Shaping a minibinder against YbaZ

The surface our binder covers centres on a short helix of YbaZ, an O(6)-alkylguanine repair protein from Stigmatella. Alanine, leucine and tyrosine side chains make a largely nonpolar patch there, with polar groups alongside. The binder is a helical protein of 64 residues.

Here is the target: MPVTPPLPFSEAVRRAVRAIPRGQVRSYAQVALYAGKPGAARGVGRELKTLEGVPWWRVIRSDGTLAPAVAPEQARRLKAEGVQVKRSGEHFRVQT

And here is the starting design: GPSPEEREFRRLDRLFRRYERRVRRLARRRGMSLREAFRRIERADGSAELRVVVEAFRARLAAL

Every structure and binding outcome we discuss is a computed prediction, untested by experiment.

At the start, the binder's first helix lays E8, F9, L12 and F16 along the target stretch from A29 to L33. From its third helix, V52 meets target Q30, A56 meets target L33 and Y34, and R60 hydrogen-bonds to the backbone of target L33. Binder E55 forms a salt bridge with target R26 and a hydrogen bond with target Y34. Substitutions are always in the binder, and each candidate is made from, and compared with, the best design so far, which we call the reference.

1. We begin with P4V+E5Q+D13Q, all in the first helix. Predicted binding is much weaker. The original residues only graze the target, P4 at target S62, E5 around target Y28 and S62, and D13 at target L33. The candidate cannot be placed reliably on the target, and such light contacts do not explain so large a loss.

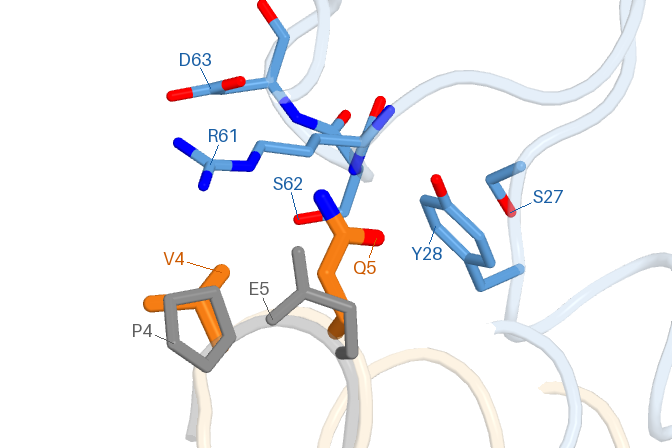
E5Q and P4V, overlaid on the reference pose near target Y28, R61 and S62, with old side chains gray, new ones orange and target residues blue. These views use one predicted model apiece and draw its polar contacts as dashes; a bond that most other predictions lack is treated as absent in the text.

2. A56E, in the third helix, is predicted to diminish binding sharply. The alanine's methyl group rests against target L33 and Y34, and with glutamate no dependable binding mode emerges. A longer, charged side chain probably fits poorly in this close, nonpolar spot.

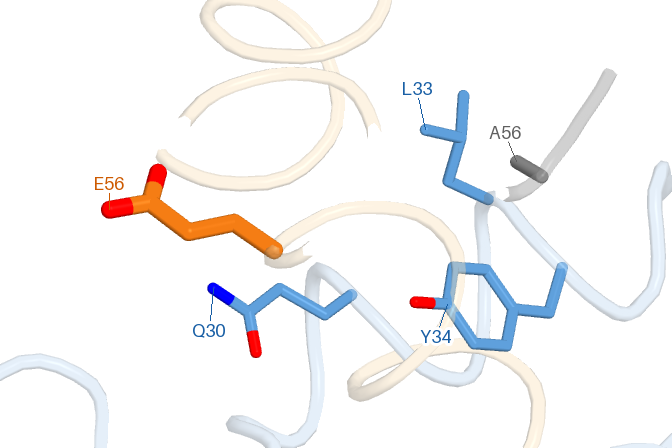
A56E, overlaid on the reference pose beside target Q30, L33 and Y34.

3. With V52T+A56M, predicted affinity is far lower. V52 lies against target Q30 and A56 against target L33 and Y34, while the new residues' positions are uncertain. Methionine is nonpolar, so the trouble at 56 may be size, although the more polar threonine at 52 could also be responsible.

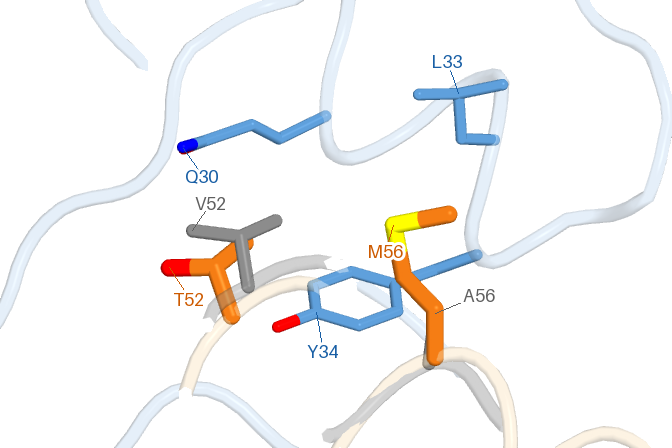
A56M and V52T beside target Q30, L33 and Y34.

4. Back in the first helix, E6D+E8S is expected to reduce affinity greatly. E6 has no lasting partner, whereas E8 hydrogen-bonds to target S27 and leans on target A29. Serine may be too short to reach them, but the candidate's placement is unresolved and both side chains shrink together.

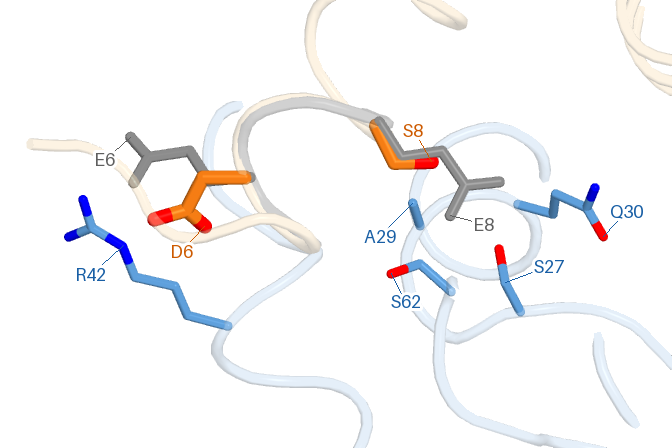
E8S and E6D, overlaid on the reference pose near target S27, A29 and R42.

5. For F9L, predicted binding is weaker. The first-helix phenylalanine covers target A29, A32 and L33, and the leucine version finds no trustworthy fit. Leucine plausibly gives up some of the ring's packing and offers nothing in exchange.

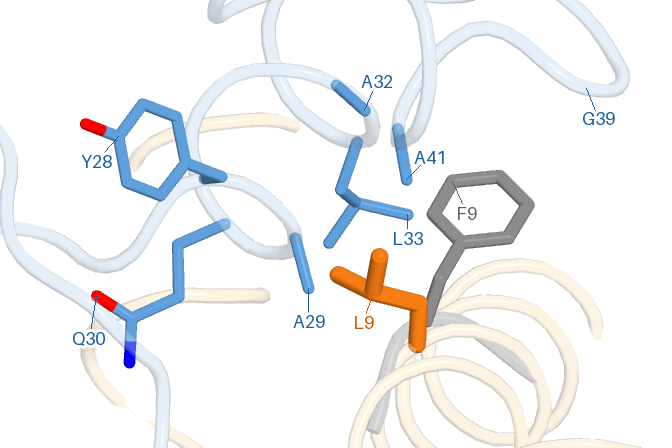
F9L, overlaid on the reference pose among target A29, A32 and L33.

6. E8S+V52T changes both contacting helices, and predicted affinity is much lower. The residues facing target S27, A29 and Q30 are replaced, and the complex becomes uncertain. Each substitution has appeared in an earlier losing pair, but neither is tested alone, so we cannot divide the blame.

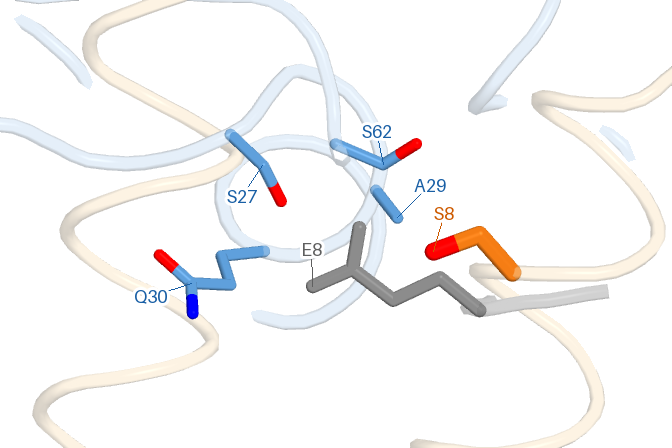
E8S, overlaid on the reference pose near target S27, A29 and Q30.

7. E8M by itself is predicted to diminish binding severely. Methionine has roughly the reach of glutamate but lacks the carboxylate that meets target S27, and its own contacts cannot be read with confidence. This suggests that charge or polarity matters at position 8.

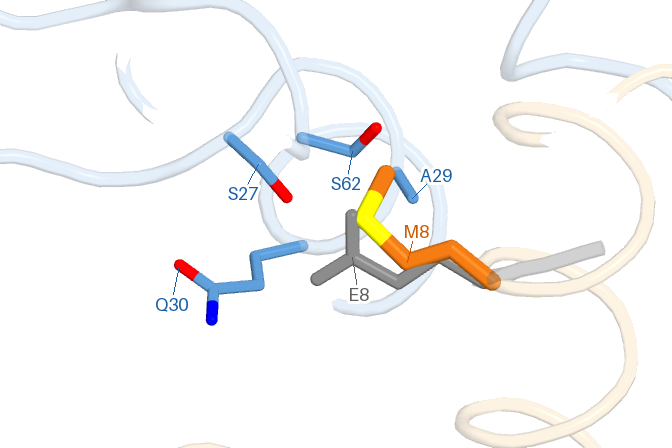
E8M, overlaid on the reference pose near target S27, A29 and S62.

8. One helical turn along, L12M is expected to reduce affinity. Leucine sits on target A29 and Q30, while methionine leaves the binding mode in doubt. Both are hydrophobic, so leucine's branched, less flexible shape may be what suits this spot.

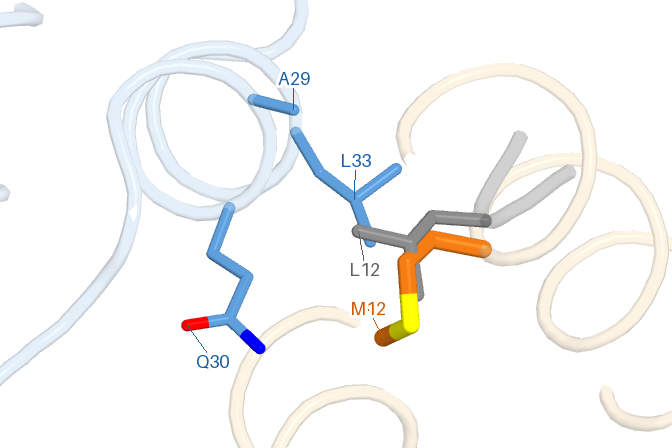
L12M against target A29, Q30 and L33.

9. Next is E5I+E8T, whose predicted binding is far weaker. E5 brushes the target around Y28 and S62, E8 bonds to target S27, and their replacements have no clear placement. The loss fits a preference for glutamate at 8, though these beta-branched residues could also destabilize the first helix.

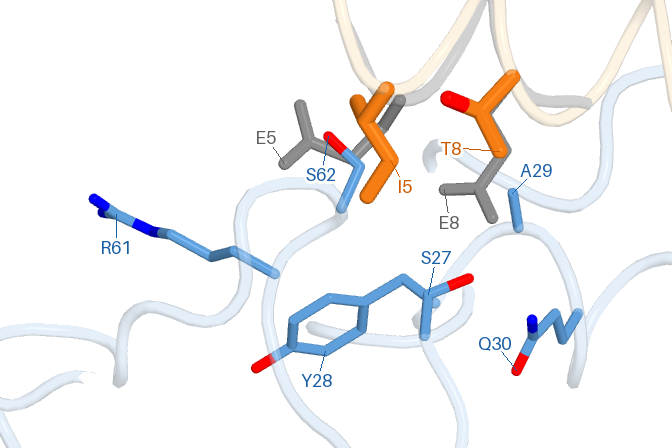
E5I and E8T, overlaid on the reference pose near target S27, Y28 and S62.

10. With V54R+A63L, in the third helix, predicted affinity is higher. Position 54 makes no sustained contact before or after. A63 skims target T4, and leucine skims target R15 as well. Elsewhere, binder E5 gains packing on target Y28 and hydrogen bonds to the backbone of target Y28 and A29, while binder E8 loses its bond to target S27. The binder may be seated a little differently, but neither substitution can claim the credit. Both go forward in the new reference.

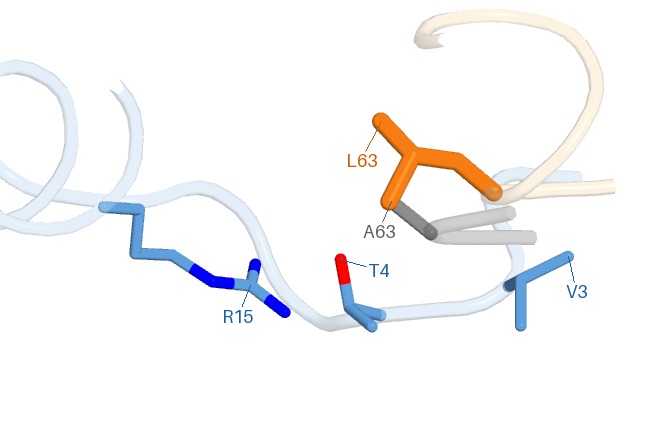
A63L near target V3, T4 and R15.

11. F16W, in the first helix, is predicted to diminish binding greatly. Phenylalanine rests on target L33, and the tryptophan candidate has no settled arrangement. Perhaps the larger ring is hard to accommodate among its present neighbours.

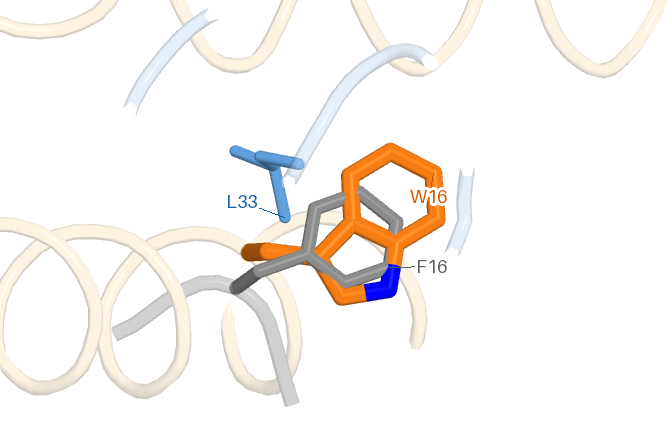
F16W beside target L33.

12. For E6I+L12W+L63Y, predicted affinity is much lower. E6 only glances off target G39, and L63 off target T4 and R15, but L12 is seated on target A29 and Q30. Crowding at 12 is a reasonable suspicion, which a triple change with an unreliable structure cannot confirm.

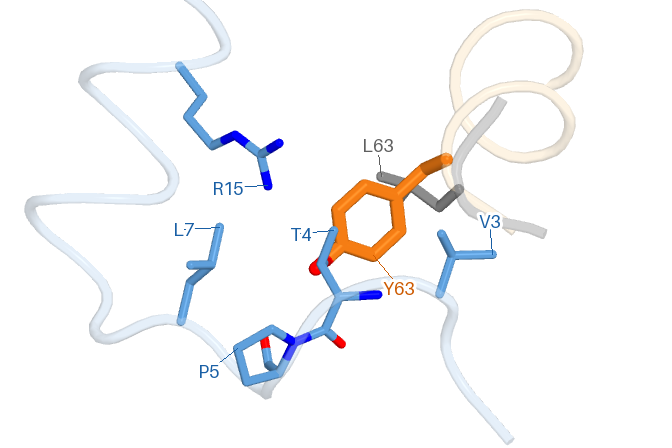
L63Y, overlaid on the reference pose near target T4, P5, L7 and R15.

13. F9V+L12F is expected to reduce affinity steeply. In this reference, F9 spans target A29, A32, L33, P38 and G39, with L12 next to it on target A29 and Q30. The new contacts are unclear, but valine could leave a gap while phenylalanine crowds the adjacent site.

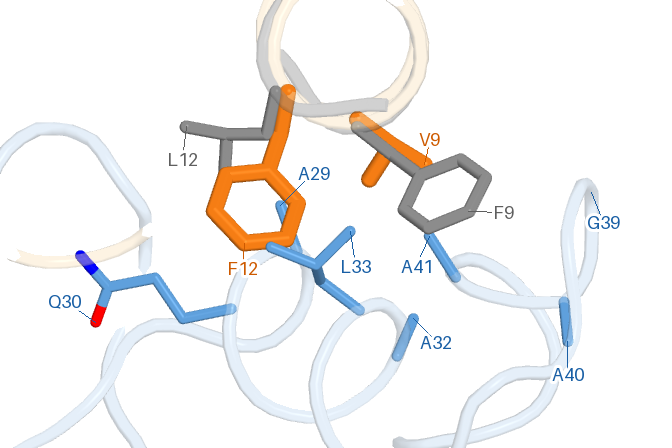
F9V and L12F, overlaid on the reference pose near target A29, Q30, L33 and G39.

14. L63W, at the end of the third helix, leaves predicted binding about the same. Where leucine makes only light contact, tryptophan lies against target P5, L7, A12 and R15. The added packing brings no evident benefit, for reasons the contacts do not reveal, and the reference keeps leucine.

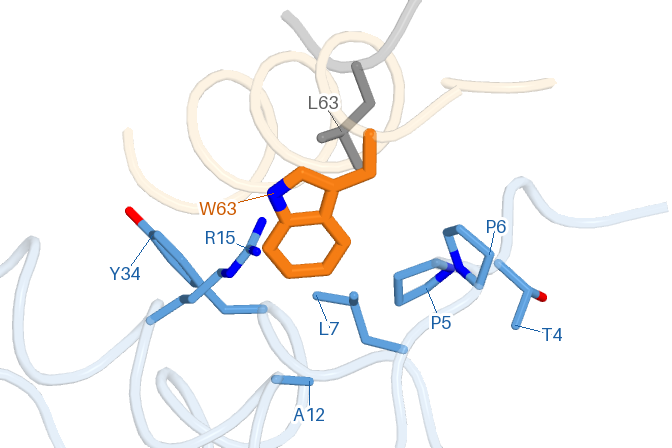
L63W among target P5, L7, A12 and R15.

15. With F16I+L63F, predicted binding is far weaker. The ring on target L33 and the leucine near target T4 and R15 are both replaced, and no convincing complex results. Since position 63 tolerates tryptophan, the shorter, beta-branched isoleucine at 16 is the likelier cause.

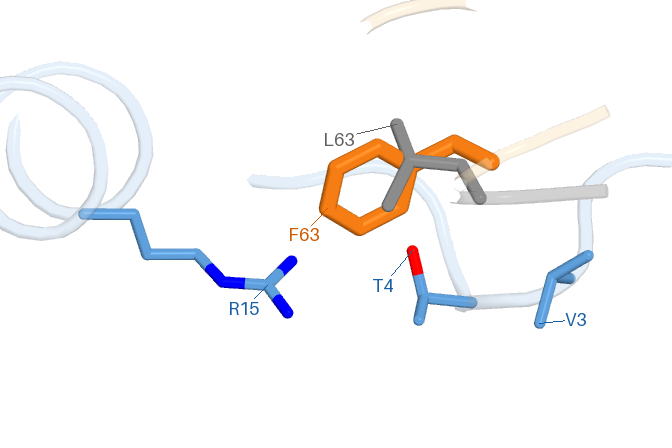
L63F, overlaid on the reference pose near target V3, T4 and R15.

16. F9D+D13T+F16W, along one face of the first helix, is predicted to boost binding. Aspartate at 9 gives up the ring's contacts with target A32, L33 and P38, but lies against target A29, G39 and A41 and hydrogen-bonds to the backbone of G39 and A41. Whereas D13 hardly reaches target L33, threonine meets target P38 and bonds to the G39 backbone. W16 covers target P38 as well as L33. The gain comes despite binder E5 losing its packing on target A29, E55 its salt bridge to target R26, and R60 its bond to target L33. Loops often expose backbone groups, which may be why short polar side chains suit this one. Recall that F16W alone is strongly unfavourable, so the company it keeps appears to matter. All three enter the reference, with the credit undivided.

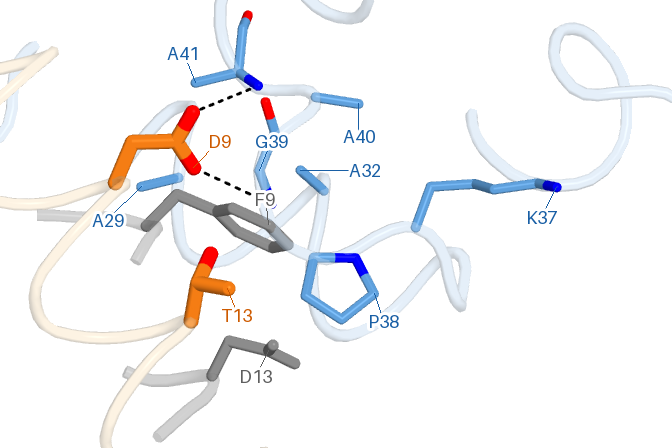
F9D and D13T beside target A29, P38, G39 and A41.

17. For E55L, in the third helix, predicted affinity is lower. Leucine keeps the packing against target Y34 but cannot make glutamate's hydrogen bond to it. Losing that bond, or the charge, probably accounts for the drop, and E55 stays.

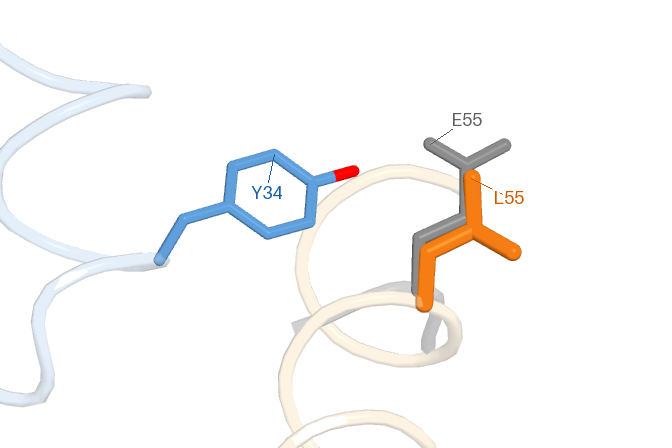
E55L beside target Y34.

18. A59F, a turn further along, is expected to enhance affinity greatly. Alanine has no regular contact here, whereas phenylalanine reaches target R15, A16, A19 and Y34. The ring seems to fill a nonpolar space between two target helices. Binder R60 also gains packing on target Y34. That tyrosine loses its contact with binder V52 and its hydrogen bond with binder E55, and binder D9 loses its bond to target G39, but the new packing apparently outweighs these losses. This candidate becomes the reference.

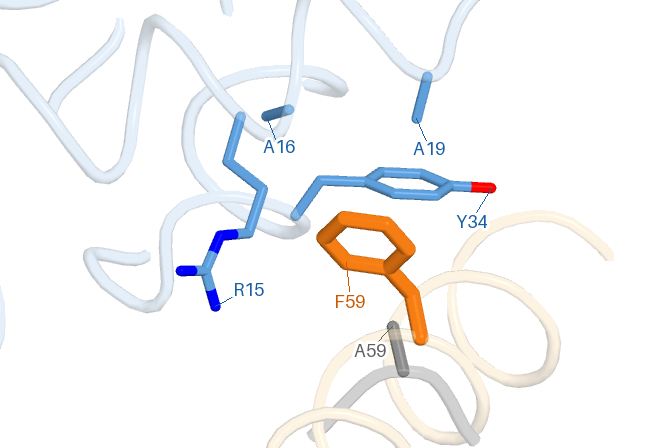
A59F among target R15, A16, A19 and Y34.

The best design overall thus carries F9D+D13T+F16W+V54R+A59F+A63L. Its predicted binding is much stronger than that of the starting design, and its interface is modelled with confidence.

Here is its sequence: GPSPEEREDRRLTRLWRRYERRVRRLARRRGMSLREAFRRIERADGSAELRVVREAFRFRLALL

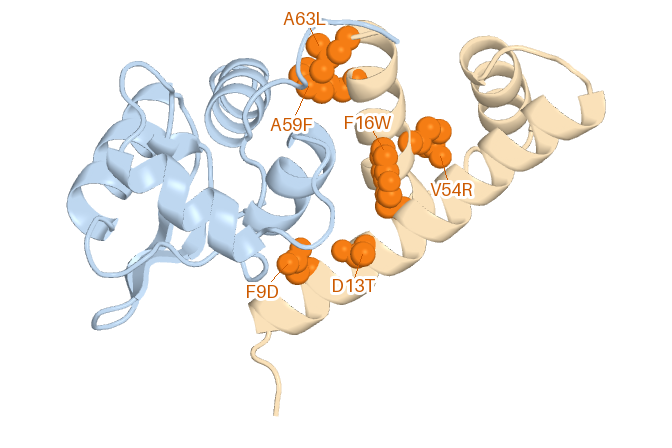
The whole final complex, with the target pale blue, the binder pale orange and the side chains that differ from the start as orange spheres.

So what does this target want from a binder? On the third helix, the predictions favor phenylalanine at 59, bridging target Y34 and the helix bearing R15, A16 and A19. They favor a small residue at 56, against target L33 and Y34, and glutamate over leucine at 55. Binder V52 on target Q30 and binder R60 on target Y34 to G36 complete this face, while position 63 accepts leucine or tryptophan.

On the first helix, the predictions favor leucine at 12, over target A29, Q30 and L33, and the combination of D9, T13 and W16, which offers backbone hydrogen bonds and packing to target P38 through A41. The glutamates near the binder's N-terminus are retained, with E5 bonding to target S62, E8 lying against it and E6 pairing with target R42, though only E8 is tested alone. The changes predicted to be worth avoiding are bulk or charge at 56, replacement of E8 or L12, smaller hydrophobic residues at 9, and tryptophan at 16 without its accompanying substitutions.